# Tuning a minibinder against an Aha1-like domain

A tyrosine sits in a loop of our target, offering both its ring and its backbone to a partner. It belongs to an Activator of Hsp90 ATPase homologue 1/2-like C-terminal domain-containing protein from Bacteroidota, paired here with a 64-residue minibinder.

Target: MYKKEITIKRSAEKVWEALTHPEKMKKWYFNISNFEAKEGEIFDFVVSITDEVGVHDFRHLFKIVEVIPNKKLKHTWEYPGYSPGISTLTWELTPEGESTKVLLKHEGLENITDEDSRYFSKASFTAGWNDILKEMKENLEKE

Starting binder: LKVIPGAIITERQRRRFIRRAKRILARKKNPYVRRFLRELIRALERGEDPMPPWQIRHQLRILE

The two are predicted to dock like this:
Amino acid sequence: MYKKEITIKRSAEKVWEALTHPEKMKKWYFNISNFEAKEGEIFDFVVSITDEVGVHDFRHLFKIVEVIPNKKLKHTWEYPGYSPGISTLTWELTPEGESTKVLLKHEGLENITDEDSRYFSKASFTAGWNDILKEMKENLEKE
Amino acid sequence: LKVIPGAIITERQRRRFIRRAKRILARKKNPYVRRFLRELIRALERGEDPMPPWQIRHQLRILE
């Protein structure tokens, strides 16, 4: 499991907008132009990585399972075509004065990892999440 | 290399990414890696946002 908490010097409403509005999300996270934080919605998108053999397209599939506006977004996380496994990602927002505590949990990560893979190891996911959270904080606090 | 509209890369991040990408490009001979790095540097120098900053950081880590 990956679990990390950061504090962002913005209101929970502003953080929620950055997490759920595609035009704000794409500035720091993923480009999912049709994203909606609505239970039962499914989103399919690709992230491309280049290495010495060429371009690799990593297809992602999210299914929204729980939404509490300004507080909680939970969705599944899968890699169709690479692994039959399913994991779960949870964002939890807690107001702290003028700031927001952001808790990110990626549960069932072992269901989608492959330690022999350059891209699907636990270490690779950990580094990716650490980078994403750092960019989230920087992006939201610079407004 | 696709350009993702609306991604915001700070000027500090932009300068750091360009510097790091040029350092890697000076050492790498593989044509896919070289093409990717040249396109990335070109986009960043033109003030474009080719991908979110986390992905640029991740991509450069992979190629380093």

Every structure and outcome below is computed, not measured. Each mutant is compared with the template, the best design so far, and mutations are always in the binder.

## 1. R57G

Problem: What happens when R57G removes an arginine side chain from helix 3?

Solution: The mutant ranks about the same and is set aside. It gives up a salt bridge to target E135 and most contact with target D131, so these appear dispensable.

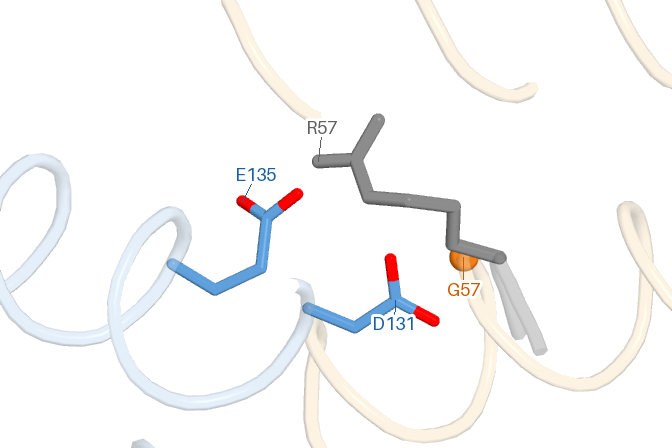
R57G near target D131 and E135, with the old side chain gray, the new one orange and target residues blue. Dashes in these pictures mark polar contacts in a single prediction; the text follows the consensus of the predictions, so the two can differ.

## 2. I62R

Problem: How does I62R, which adds a charge to helix 3, fare?

Solution: It ranks far worse. Isoleucine rests against target Y119 and hydrogen-bonds through its backbone to target R118. With arginine, the binder cannot be placed reliably, so its contacts are unknown.

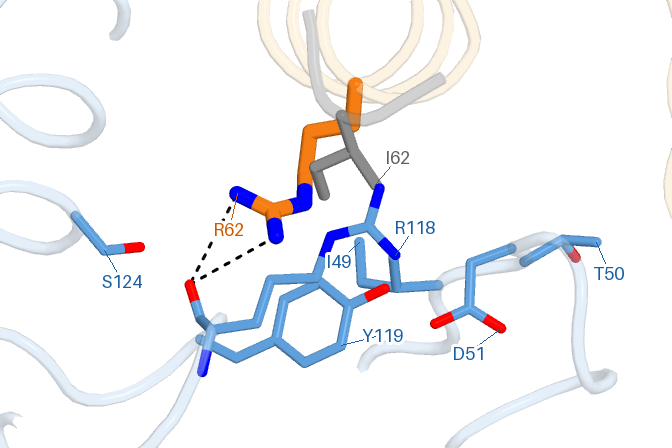
I62R with target R118, Y119 and S124.

## 3. I62A

Problem: What about a small side chain there, I62A?

Solution: The mutant is predicted to bind more weakly. Alanine only grazes target R118 and Y119, and binder W54 loses its packing against target E135. The position seems to need more nonpolar bulk than a methyl group.

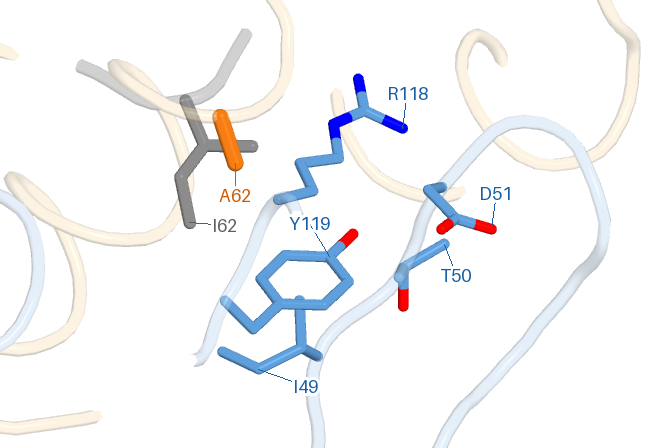
I62A beside target D51, R118 and Y119.

## 4. I8L

Problem: Does I8L, in the binder's opening loop, make a difference?

Solution: The predicted effect is neutral, and the template stays. Leucine keeps isoleucine's contact with target K27 and also reaches target K26, to no evident benefit.

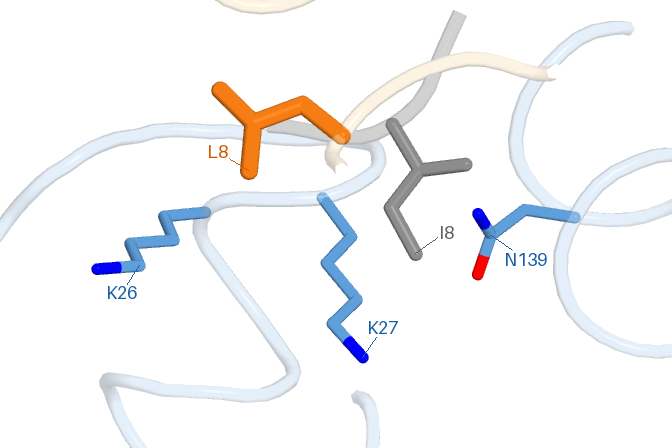
I8L near target K26, K27 and N139.

## 5. I8N

Problem: What if I8N makes that position polar?

Solution: The modelled interface improves, and this mutant becomes the template. Asparagine lies against target K27 as isoleucine does, while binder R57 gains contact with target K134. A polar group may suit a lysine neighbor, but the contacts do not clearly explain the gain.

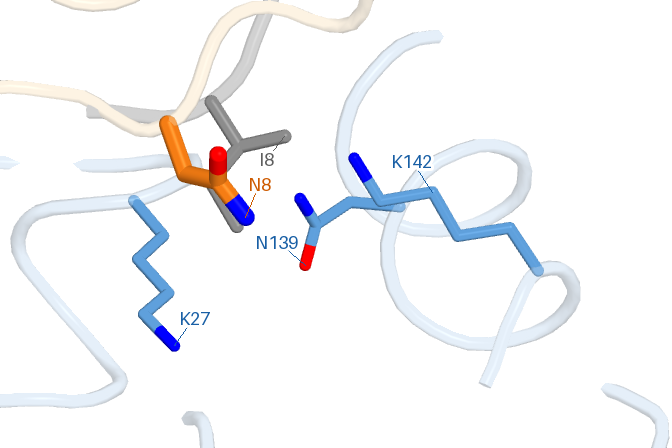
I8N near target K27, N139 and K142.

## 6. A7L

Problem: How does the same loop respond to a larger residue, A7L?

Solution: The ranking hardly moves, so alanine stays. Leucine settles against target K26 and K27, which alanine only brushes, but binder N8 trades target K27 for a backbone hydrogen bond to target K142. Gains and losses may cancel.

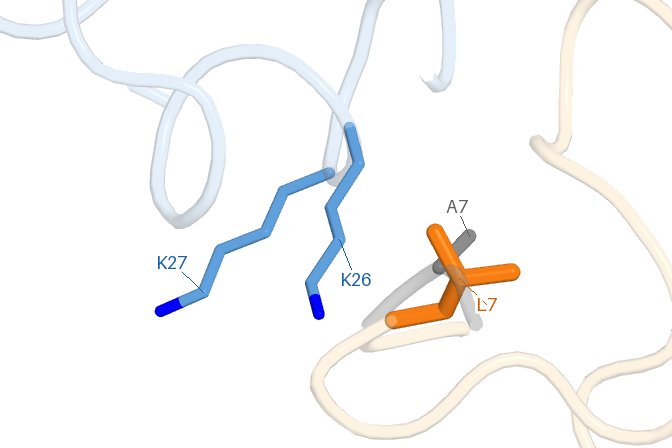
A7L beside target K26 and K27.

## 7. Q55A

Problem: What does Q55A, trimming a glutamine in helix 3, do?

Solution: The predicted effect is strongly negative. Glutamine hydrogen-bonds to the backbone of S48 in a target strand. Alanine has no amide to do this and makes no lasting contact.

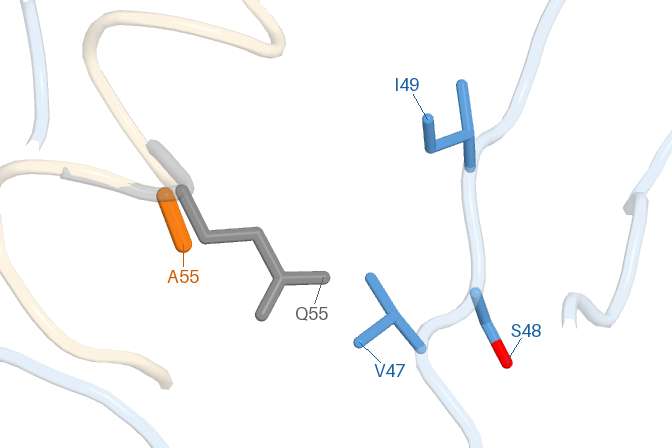
Q55A with target V47, S48 and I49.

## 8. Q55G

Problem: And with glycine instead, Q55G?

Solution: This mutant also ranks far worse. The bond to target S48 disappears again. Because helix-friendly alanine suffers too, the missing amide is a likelier cause than glycine's flexibility alone.

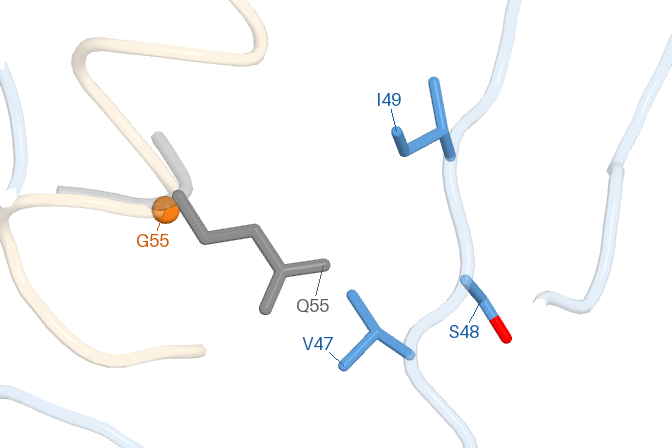
Q55G with target V47, S48 and I49.

## 9. Q13G

Problem: How does Q13G play out in helix 1?

Solution: The modelled interface deteriorates sharply. Glutamine's hydrogen bond to target E135 goes, with no stable contact replacing it. Glycine may also loosen the helix, and this mutant cannot separate the two effects.

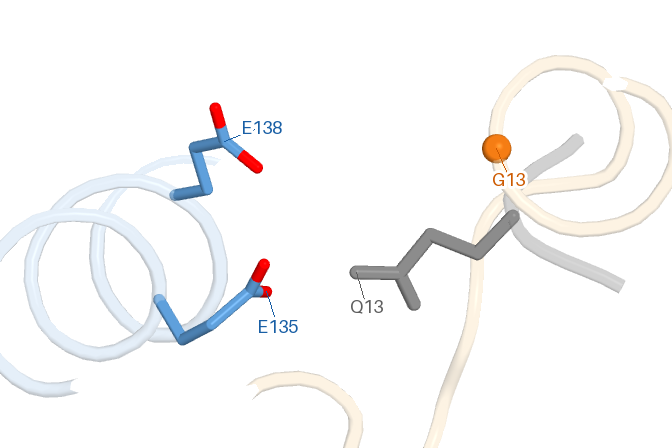
Q13G near target E135 and E138.

## 10. P52Y

Problem: What follows when P52Y puts an aromatic ring in the loop just before helix 3?

Solution: Binding is predicted to weaken. Proline lightly touches target K26, W28 and Y29, whereas tyrosine presses on K26 and hydrogen-bonds to its backbone. The cost probably lies nearby: binder W54 stops packing against target Y29, and binder Q55 loses its bond to target S48.

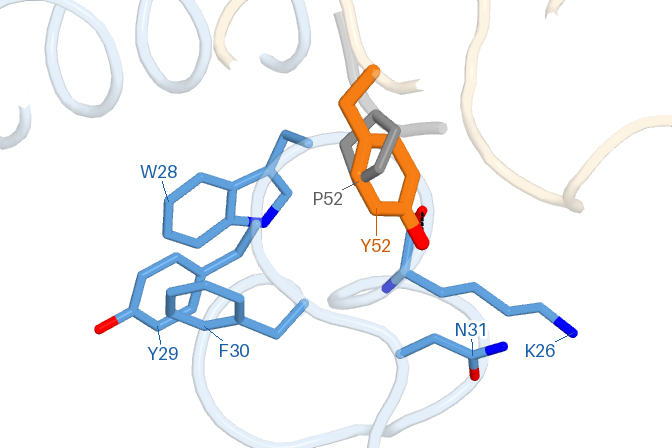
P52Y among target K26, W28 and Y29.

## 11. H58Y

Problem: What comes of exchanging rings in helix 3 with H58Y?

Solution: The mutant is predicted to bind more tightly, so H58Y joins I8N in the template. Histidine merely skims target I49, G128 and D131, while tyrosine packs against target I49 and Y119. Its larger ring plausibly covers this nonpolar patch better.

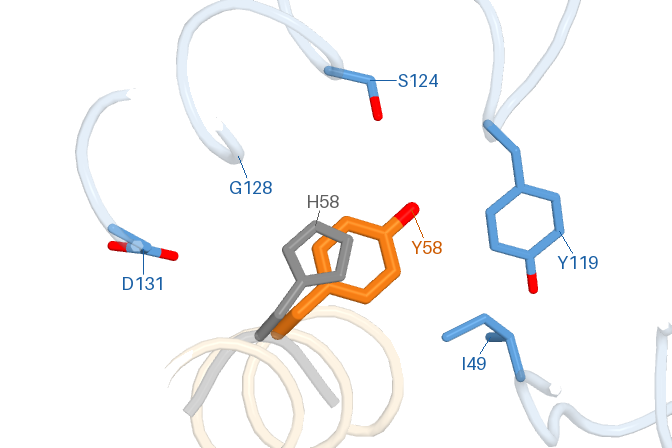
H58Y with target I49, Y119, G128 and D131.

## 12. P52W

Problem: How does the new template take P52W in the loop before helix 3?

Solution: The mutant ranks far worse. Proline here leans on target W28; tryptophan adds target K26, Y29, F30 and N31, plus a hydrogen bond to the K26 backbone. Yet binder W54 again loses its packing against target Y29, suggesting that large rings at position 52 disturb it.

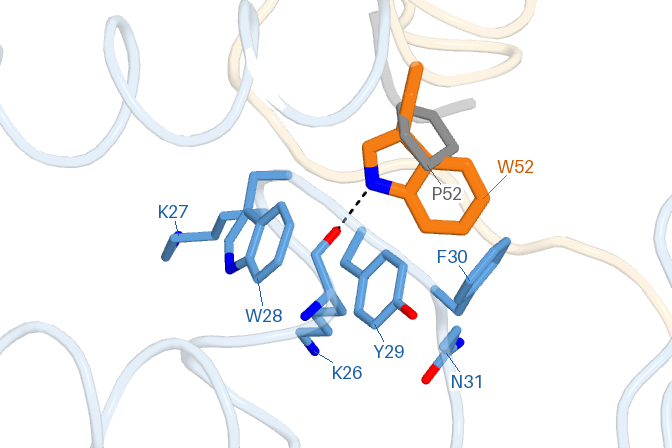
P52W among target K26, W28, Y29, F30 and N31.

## 13. P53A

Problem: Does P53A matter at the start of helix 3?

Solution: The modelled interface is essentially unchanged, and proline stays. Both residues sit against target E135, so the proline ring seems unnecessary for that contact.

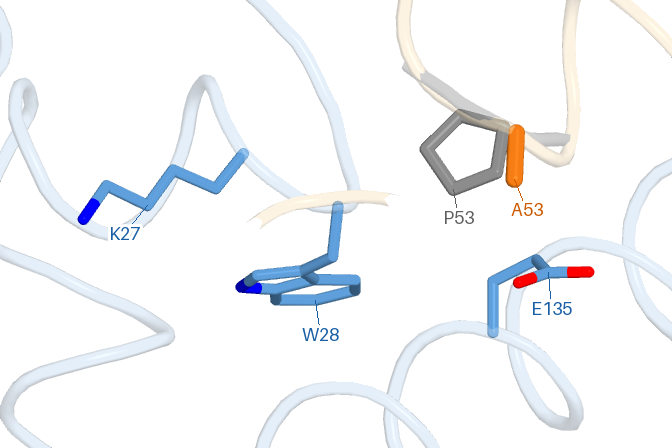
P53A near target K27, W28 and E135.

## 14. N30S

Problem: What is the effect of N30S in the loop before helix 2?

Solution: The predicted effect is positive, and the template takes on N30S. Like asparagine, serine touches target E52 and hydrogen-bonds to its backbone. Binder V33 now reaches target D51, perhaps helped by the shorter side chain. However, binder P52 and Y58 lose packing against target W28 and Y119 respectively, leaving the cause uncertain.

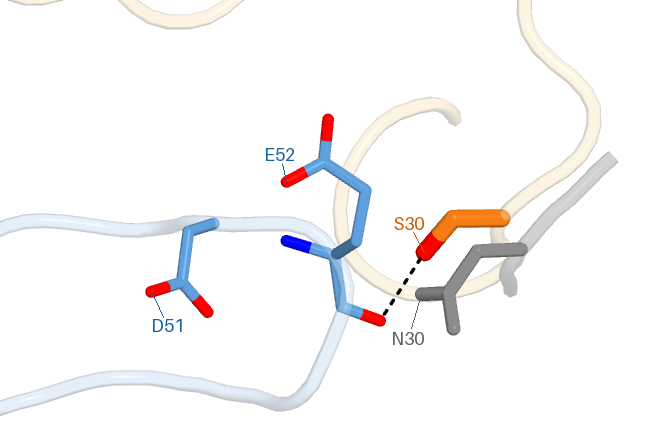
N30S beside target D51 and E52.

## 15. I62V

Problem: What happens when I62V shortens this helix 3 side chain by one carbon?

Solution: Predicted binding holds about level, so isoleucine remains. Valine preserves both the backbone hydrogen bond to target R118 and the packing against target Y119. A branched, nonpolar side chain seems sufficient.

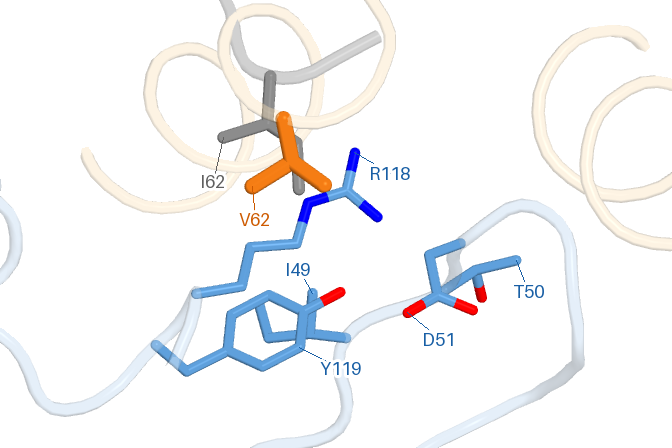
I62V beside target D51, R118 and Y119.

## 16. T10Y

Problem: How does T10Y fare in the opening loop?

Solution: It ranks about even with the template and is not kept. Threonine rests on target K142, which tyrosine scarcely meets. Binder I9 takes up that contact, possibly compensating, while binder I4 and P5 let go of target K26.

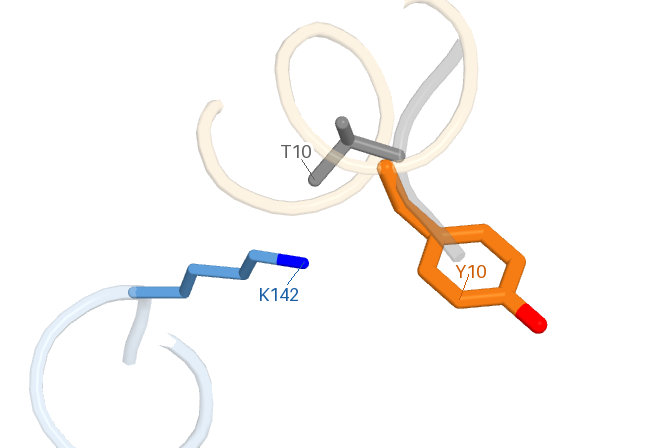
T10Y near target K142.

## What this target wants

The best design is I8N/N30S/H58Y. It ranks far better than the starting binder, and its interface is predicted with confidence.

Final binder: LKVIPGANITERQRRRFIRRAKRILARKKSPYVRRFLRELIRALERGEDPMPPWQIRYQLRILE

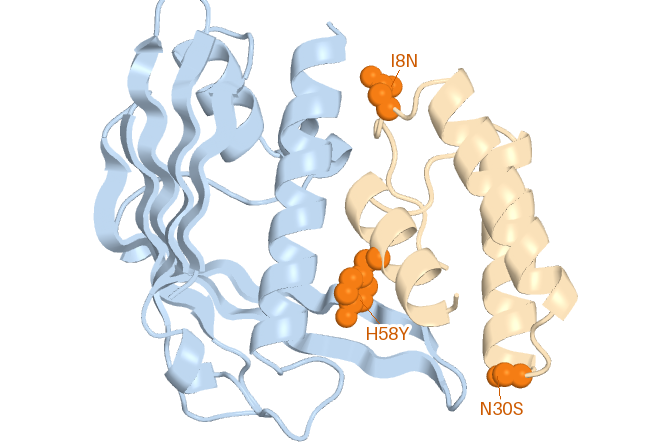
The final complex, with the target pale blue, the binder pale orange and the side chains of I8N/N30S/H58Y as orange spheres.

The predictions favor an interface centered on binder helix 3: glutamine at 55 to bond with the backbone of target S48, tyrosine at 58 against target I49, and isoleucine or valine at 62 against target Y119. Binder W54 nestles among target Y29, F30 and I132 and looks important, although it is never mutated.

Elsewhere in the binder, they favor polar residues: glutamine at 13 facing target E135, serine at 30 beside target E52, and asparagine at 8 next to target K27. Binder positions 7, 10, 53 and 57 tolerate the replacement tried at each.

The predictions argue against stripping the side chain from binder Q13 or Q55, placing alanine or arginine at 62, or putting a large aromatic at 52, where extra contacts appear to come at the expense of neighboring ones.